Designing a nanobody against a PIN family toxin

An exposed phenylalanine sat on a helix of the target, the PIN family toxin component of a toxin-antitoxin system from a Chlorobiales bacterium. Around it lay a hydrophobic patch bordered by acidic side chains, and this was the site covered by a 115-residue nanobody.

Target sequence: MKNYQIVVDTNVVISGVRSKDGASALLLERIGQANFTLNISIQLFLEYEEKLHEKTNLEKDEIEKLLAFIFGHATIYESVTRRRPLLSDADDEMIAELALEAKCDAIVTYNKRHFKEIEKFGIEVLNAKECLQQIGVIT

Starting nanobody: QVQLQESGGGLVQPGGSLRLSCAASGSISGMKALGWYRQPPGKQREWVATILRGGLTAYADSVKGRFAISRDNAKNTVYLQMNDLKPEDTAVYYCNAYTRRSESWGQGTQVTVSS

Co-folded model of the target and the binder:
Amino acid sequence: MKNYQIVVDTNVVISGVRSKDGASALLLERIGQANFTLNISIQLFLEYEEKLHEKTNLEKDEIEKLLAFIFGHATIYESVTRRRPLLSDADDEMIAELALEAKCDAIVTYNKRHFKEIEKFGIEVLNAKECLQQIGVIT
Amino acid sequence: QVQLQESGGGLVQPGGSLRLSCAASGSISGMKALGWYRQPPGKQREWVATILRGGLTAYADSVKGRFAISRDNAKNTVYLQMNDLKPEDTAVYYCNAYTRRSESWGQGTQVTVSS
Repeated sequence: MKNYQIVVDTNVVISGVRSKDGASALLLERIGQANFTLNISIQLFLEYEEKLHEKTNLEKDEIEKLLAFIFGHATIYESVTRRRPLLSDADDEMIAELALEAKCDAIVTYNKRHFKEIEKFGIEVLNAKECLQQIGVIT
Repeated sequence: QVQLQESGGGLVQPGGSLRLSCAASGSISGMKALGWYRQPPGKQREWVATILRGGLTAYADSVKGRFAISRDNAKNTVYLQMNDLKPEDTAVYYCNAYTRRSESWGQGTQVTVSS
């Protein structure tokens, strides 16, 4: 049974690590539970790894544990690169194409303006708090 | 850019086994992710399995428990052991390697599962 399908932009992952009491952290904690399905590509996953090393104080083994957790609970798709670009930024385009390929309900991001053009395809663009509200975890 | 070449495909009966190999033209020890994808007849290419540089593996639900990915860094080779093969496993199988900014694909090897 397919539940609420999301793609999570790297900035939400970074925010969740850097602020343990925030909505991003709660969303990350819920990965693998029945509220939603996280969709990734290998390229997005490797961006998570790169940015966790660049932008957080986590040790290497902590990053490896977080990545293993994500990898073990996510649905993985091939990155689709043959489409005409919808967005100008290549990293944003990667996320948008993944969301389209996986037929996601939402992209979860703190850079909503970057994804405005994707909403016409029936994909919501939410921050972490809005996503948690949508899936009934918070009010 | 590394070159990848798959081998080991063929015709097999349902329930049978095959082992695919993917030989790389250079070192694979620095590749962050190595994987197998497949393209069934008339369908888009789909993910099968990935092995990360640290050894963590993941599999598509359709192959969990039947397929095993491994790597031999000394031989610069990635393997896919396929057991209990089913007709729906029929596809061209592609090997792939990532370094975050760079992606290499093999040419593919045909696997056909038919009685």

Every structure and binding outcome here was predicted by computer, and none was measured. Numbering runs sequentially along each chain rather than by an antibody scheme.

At the start, the binder's CDR2 residues T50, L52, L56 and A58 surrounded that phenylalanine, F71. In CDR3, Y98 rested on the target's I42, Q43 and L46, while R100 paired with its E50. Framework residues reached the target's I76 and E78. Each variant was built from the running best and compared with it.

1. Swapped into the starting design, L56F and R100Y severely impaired predicted binding. L56 had rested against target A68 and F71, and R100 had formed a salt bridge to target E50. The variant could not be placed reliably, so extra bulk and lost charge were only possible causes.

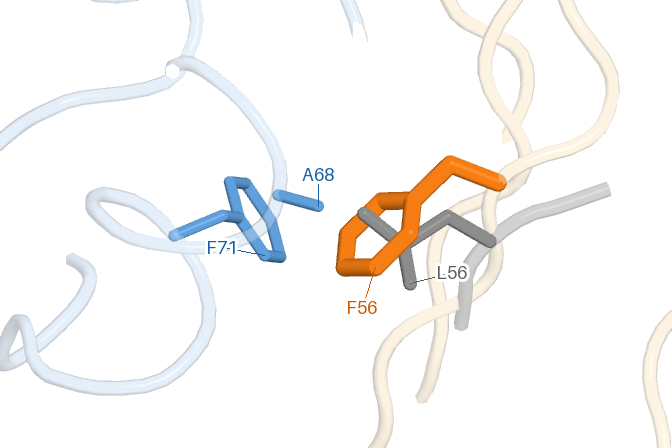
L56F beside target A68 and F71, with the old side chain gray, the new one orange and target residues blue. The close-ups each come from a single predicted structure, whose polar contacts are dashed; the text follows the consensus of the predictions, so the two can differ.

2. Given G30D and R53S, modelled binding rose. Neither position 30 in CDR1 nor 53 in CDR2 held a lasting contact with the target before or after, so the contacts did not explain the gain. Both edits were carried forward.

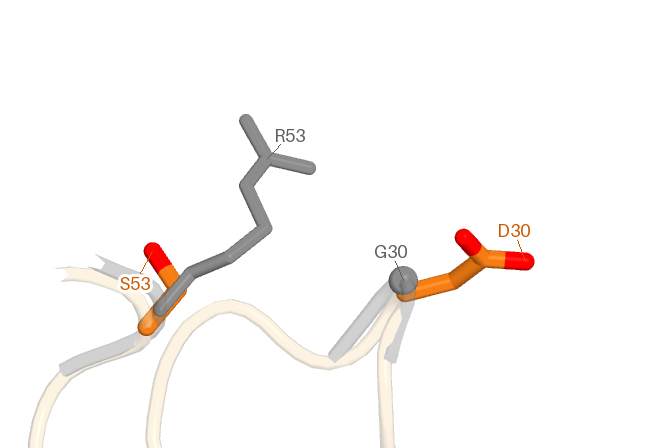
R53S and G30D, with no target residue near enough to draw.

3. Carrying K32R and L56P, the binder was expected to attach much less firmly. In CDR1, R32 kept the lysine's contact with target L46 and salt bridge to E49, and added a hydrogen bond to the L46 backbone. P56, however, lost touch with target A68 and F71. Proline also restricts a loop's backbone, making it the likelier culprit, though it was not tested alone.

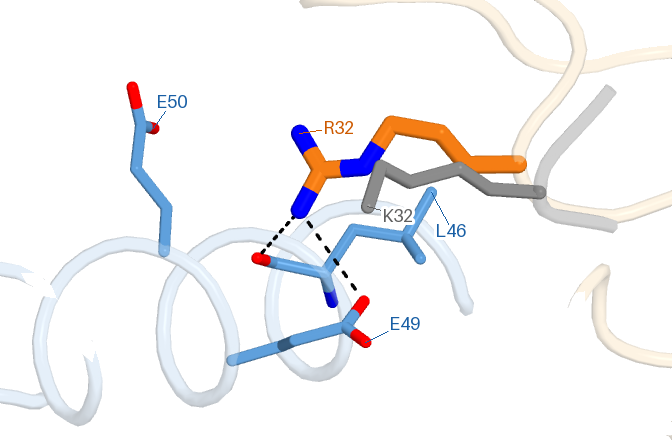
K32R with target L46, E49 and E50.

4. The variant with L52S and L56G was predicted to bind far less strongly. Between them, the two leucines had covered target F45, A68 and F71. No dependable pose emerged, but serine and glycine plausibly offered too little nonpolar surface for that patch.

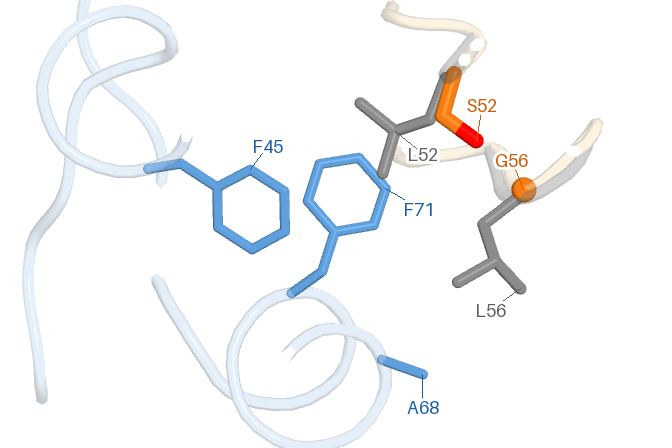
L52S and L56G laid onto the earlier pose, with target F45, A68 and F71.

5. For the variant with T50L, L52S and R101K, computed affinity fell steeply. T50 had touched target I42 and F71, L52 had met target F45 and F71, and R101 had paired with target E50. The new complex was too uncertain to read. Lysine preserved the charge, and this second loss involving L52S hinted at trouble in CDR2.

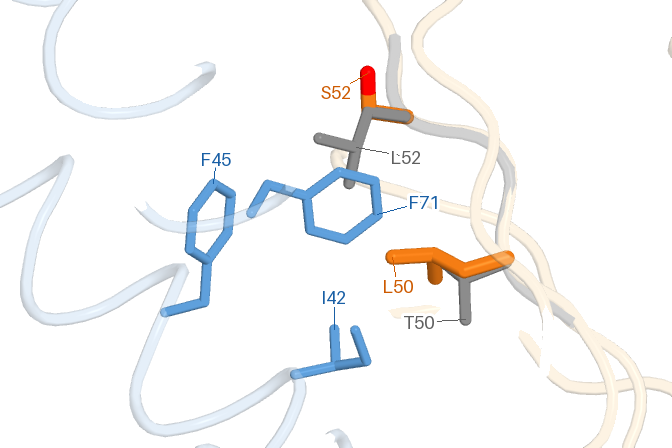
L52S and T50L laid onto the earlier pose, with target I42, F45 and F71.

6. T50E, L56Y and E103N: predicted binding deteriorated sharply versus the running best. The binder shifted, and Y56 left target F71 to lie along D61, E64, K65 and A68, hydrogen bonding to D61. The new glutamate kept target F71 but lost I42, while position 103 gave up its hydrogen bond to target Q43. Placing a charge against a hydrophobic patch may have cost more than the new contacts repaid.

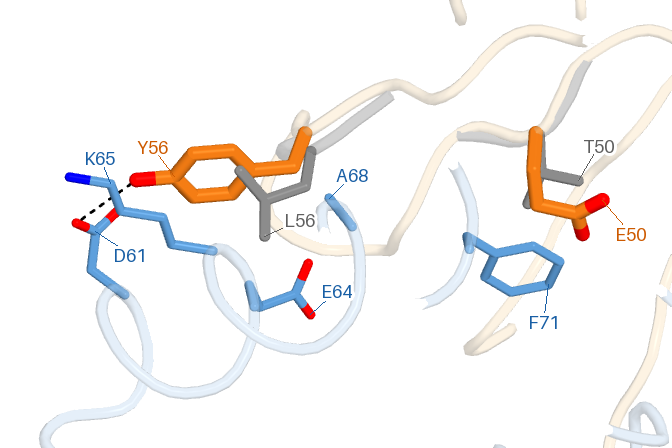
L56Y and T50E, with the old binder laid onto the new pose beside target D61, E64, K65, A68 and F71.

7. Introduced into the running best, L52F and Y98R greatly boosted predicted binding. F52 retained target F45 and F71 and also reached I42 and L46. R98 still lay against target I42, but now hydrogen bonded to Q43 and formed a salt bridge with E78. Arginine's long stem and charged tip seemed well suited to this boundary between oily and acidic surfaces. The binder's Y37 also gained a hydrogen bond to target E78. Both edits were kept.

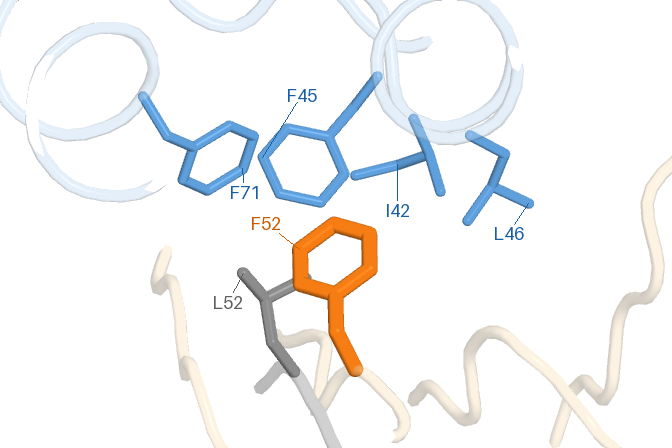
L52F among target I42, F45, L46 and F71.

8. With R98Y and T99S, modelled binding dropped a long way. The restored tyrosine touched target Q43 and L46 but could not replace the salt bridge to E78. Binder positions 99 and 100 also lost their backbone hydrogen bonds to target Q43. This suggested that R98 mattered, although T99S may have shared the blame.

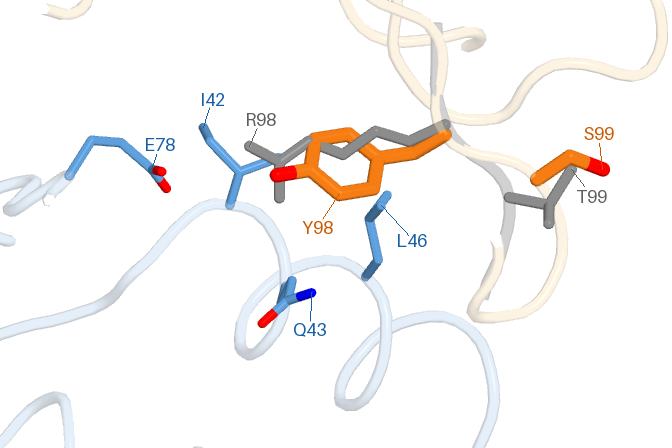
R98Y and T99S with target I42, Q43, L46 and E78.

9. Carrying F52L, G54S and G55D, the binder was expected to attach more firmly. Leucine at 52 drew back to target F45 and F71, and neither S54 nor D55 made a persistent contact. R101 regained its salt bridge to target E50, while R98 lost its hydrogen bond to target Q43. These mixed changes did not clearly explain the gain, but phenylalanine at 52 appeared dispensable. This variant became the running best.

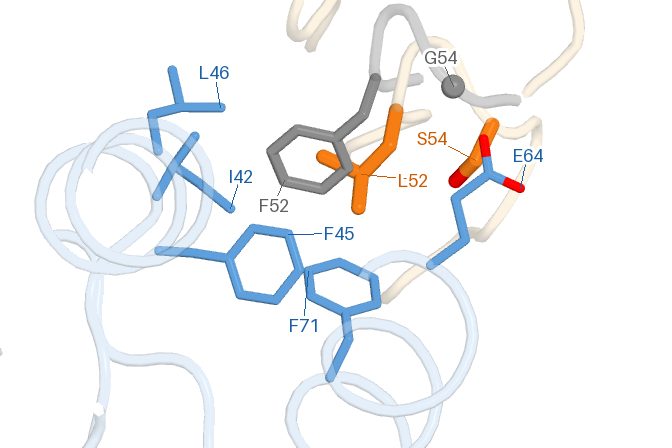
F52L and G54S with target I42, F45, L46, E64 and F71.

10. The variant with R100G and R101T was predicted to bind less strongly. R100 had stretched across target L46, E47 and E50, forming salt bridges with E50 and D91, and R101 had also paired with target E50. Glycine only grazed target L46, and threonine found no stable partner. Removing two positive charges from this acidic edge probably accounted for the decline.

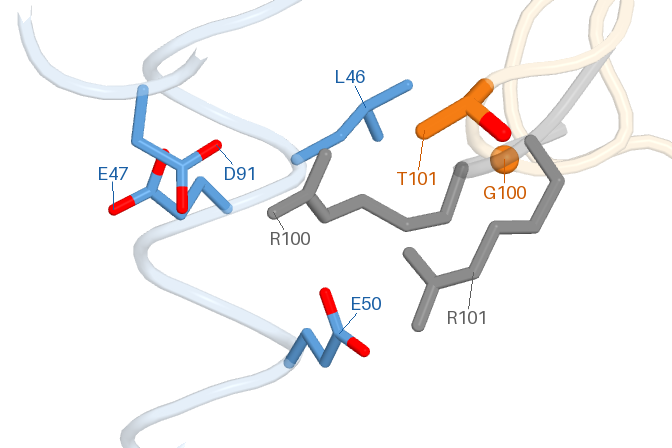
R100G and R101T with target L46, E47, E50 and D91.

11. For the variant with L52P, L56Q and R98S, computed affinity fell far below the running best. P52 came away from target F45 and F71, and Q56 held only target A68. S98 lost the salt bridge to target E78, and framework contacts with the target's E78, V80 and T81 went too. Both hydrophobic packing and charge pairing appeared to suffer.

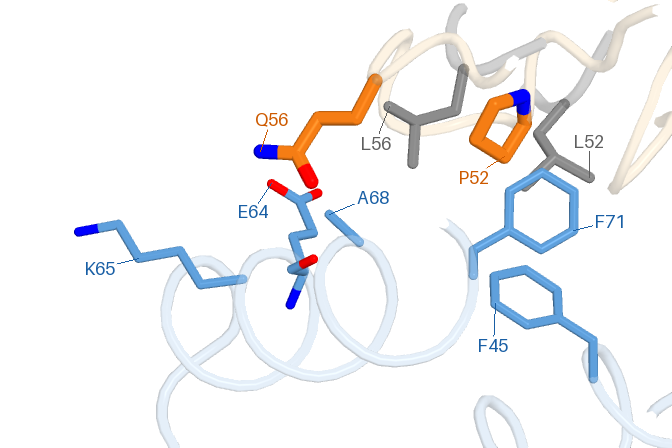
L56Q and L52P with target F45, E64, K65, A68 and F71.

12. R98I and R100T: modelled binding deteriorated severely. I98 merely brushed target I42 and L46, T100 made no consistent contact, and even the unedited R101 lost its pairing. These positions no longer formed salt bridges to target E78, E50 or D91, suggesting that shorter, neutral side chains were poor substitutes for arginine.

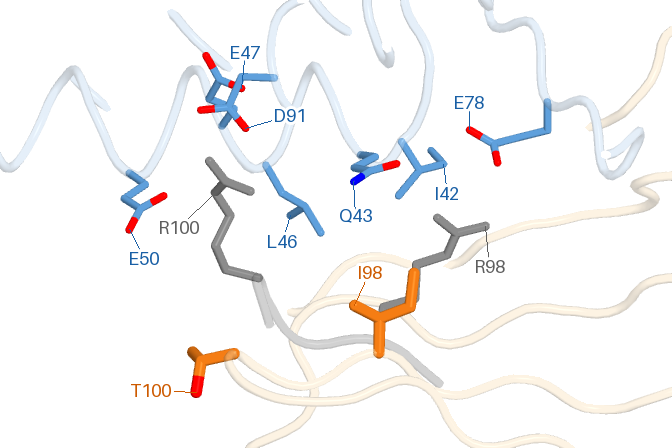
R100T and R98I with target residues including I42, L46, E50, E78 and D91.

13. Placed in the running best, L52Y and R98S greatly weakened predicted binding. Y52 covered target F45, L46 and F71, much as phenylalanine had. S98 scarcely reached target Q43 and lost I42 and E78, while the binder's Y37 lost its hydrogen bond to that glutamate. With packing at 52 preserved, the missing arginine was the more plausible cause.

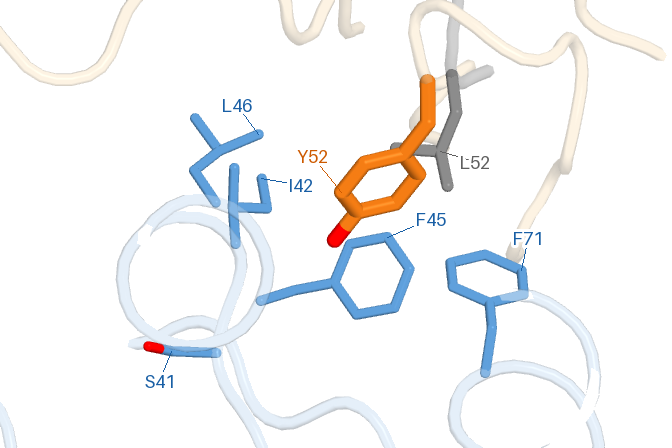
L52Y with target S41, I42, F45, L46 and F71.

14. Given L56M and A58L, computed binding dropped sharply. M56 kept target A68 and F71, and L58 added target I76 to its contact with F71, although R101 lost its salt bridge to target E50. The contacts did not readily explain so large a loss. Crowding around target F71 was one possibility.

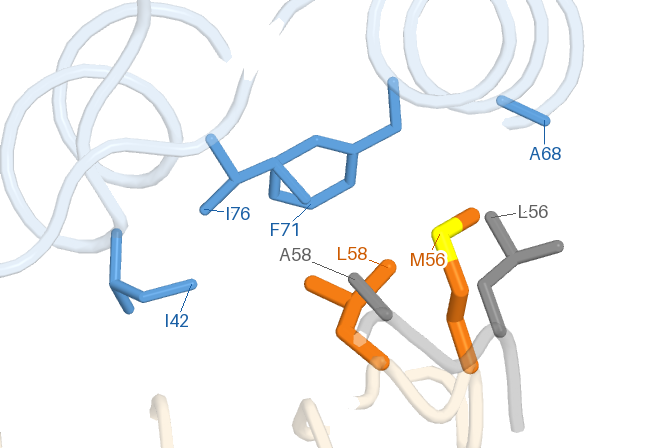
L56M and A58L with target I42, A68, F71 and I76.

15. Carrying L52D and R100Q, the binder was expected to attach far less firmly. No trustworthy pose was found. Aspartate put a charge where leucine had met the rings of target F45 and F71, and glutamine removed the charge that had paired with target E50 and D91. Either could have hurt.

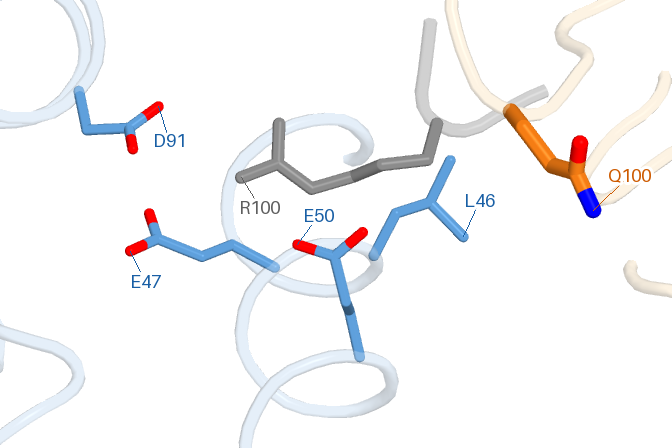
R100Q laid onto the earlier pose, with target L46, E47, E50 and D91.

The best design overall was variant 9, which differed from the start by G30D, R53S, G54S, G55D and Y98R. It was predicted to bind far better than the starting nanobody, and its interface was modelled with confidence.

Final nanobody: QVQLQESGGGLVQPGGSLRLSCAASGSISDMKALGWYRQPPGKQREWVATILSSDLTAYADSVKGRFAISRDNAKNTVYLQMNDLKPEDTAVYYCNARTRRSESWGQGTQVTVSS

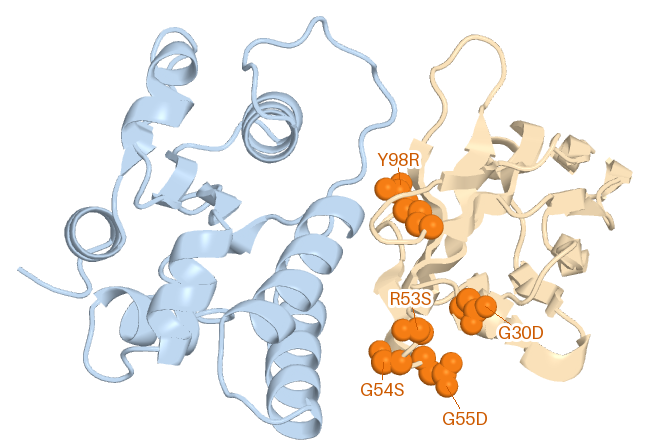
The final complex, with the target pale blue, the binder pale orange and side chains that differ from the start as orange spheres.

The predictions favored hydrophobic cover over the target's F45, A68 and F71, supplied by binder leucines at 52 and 56, with the small T50 and A58 alongside. Position 52 also accepted phenylalanine, whereas every variant that replaced L56 fared much worse, though always with other edits present.

On the acidic edges, they favored arginines: binder R98 facing target E78, R100 facing target E50 and D91, and R101 sharing target E50. The binder's K32 rested on target L46, and its framework residues Y37, Q44, R45 and W47 met the target loop from I76 to T81.

Judging from these combined edits, the things to avoid were small polar residues, charges or proline at 52, glycine or proline at 56, extra bulk at 50 or 58, and neutral replacements for the CDR3 arginines.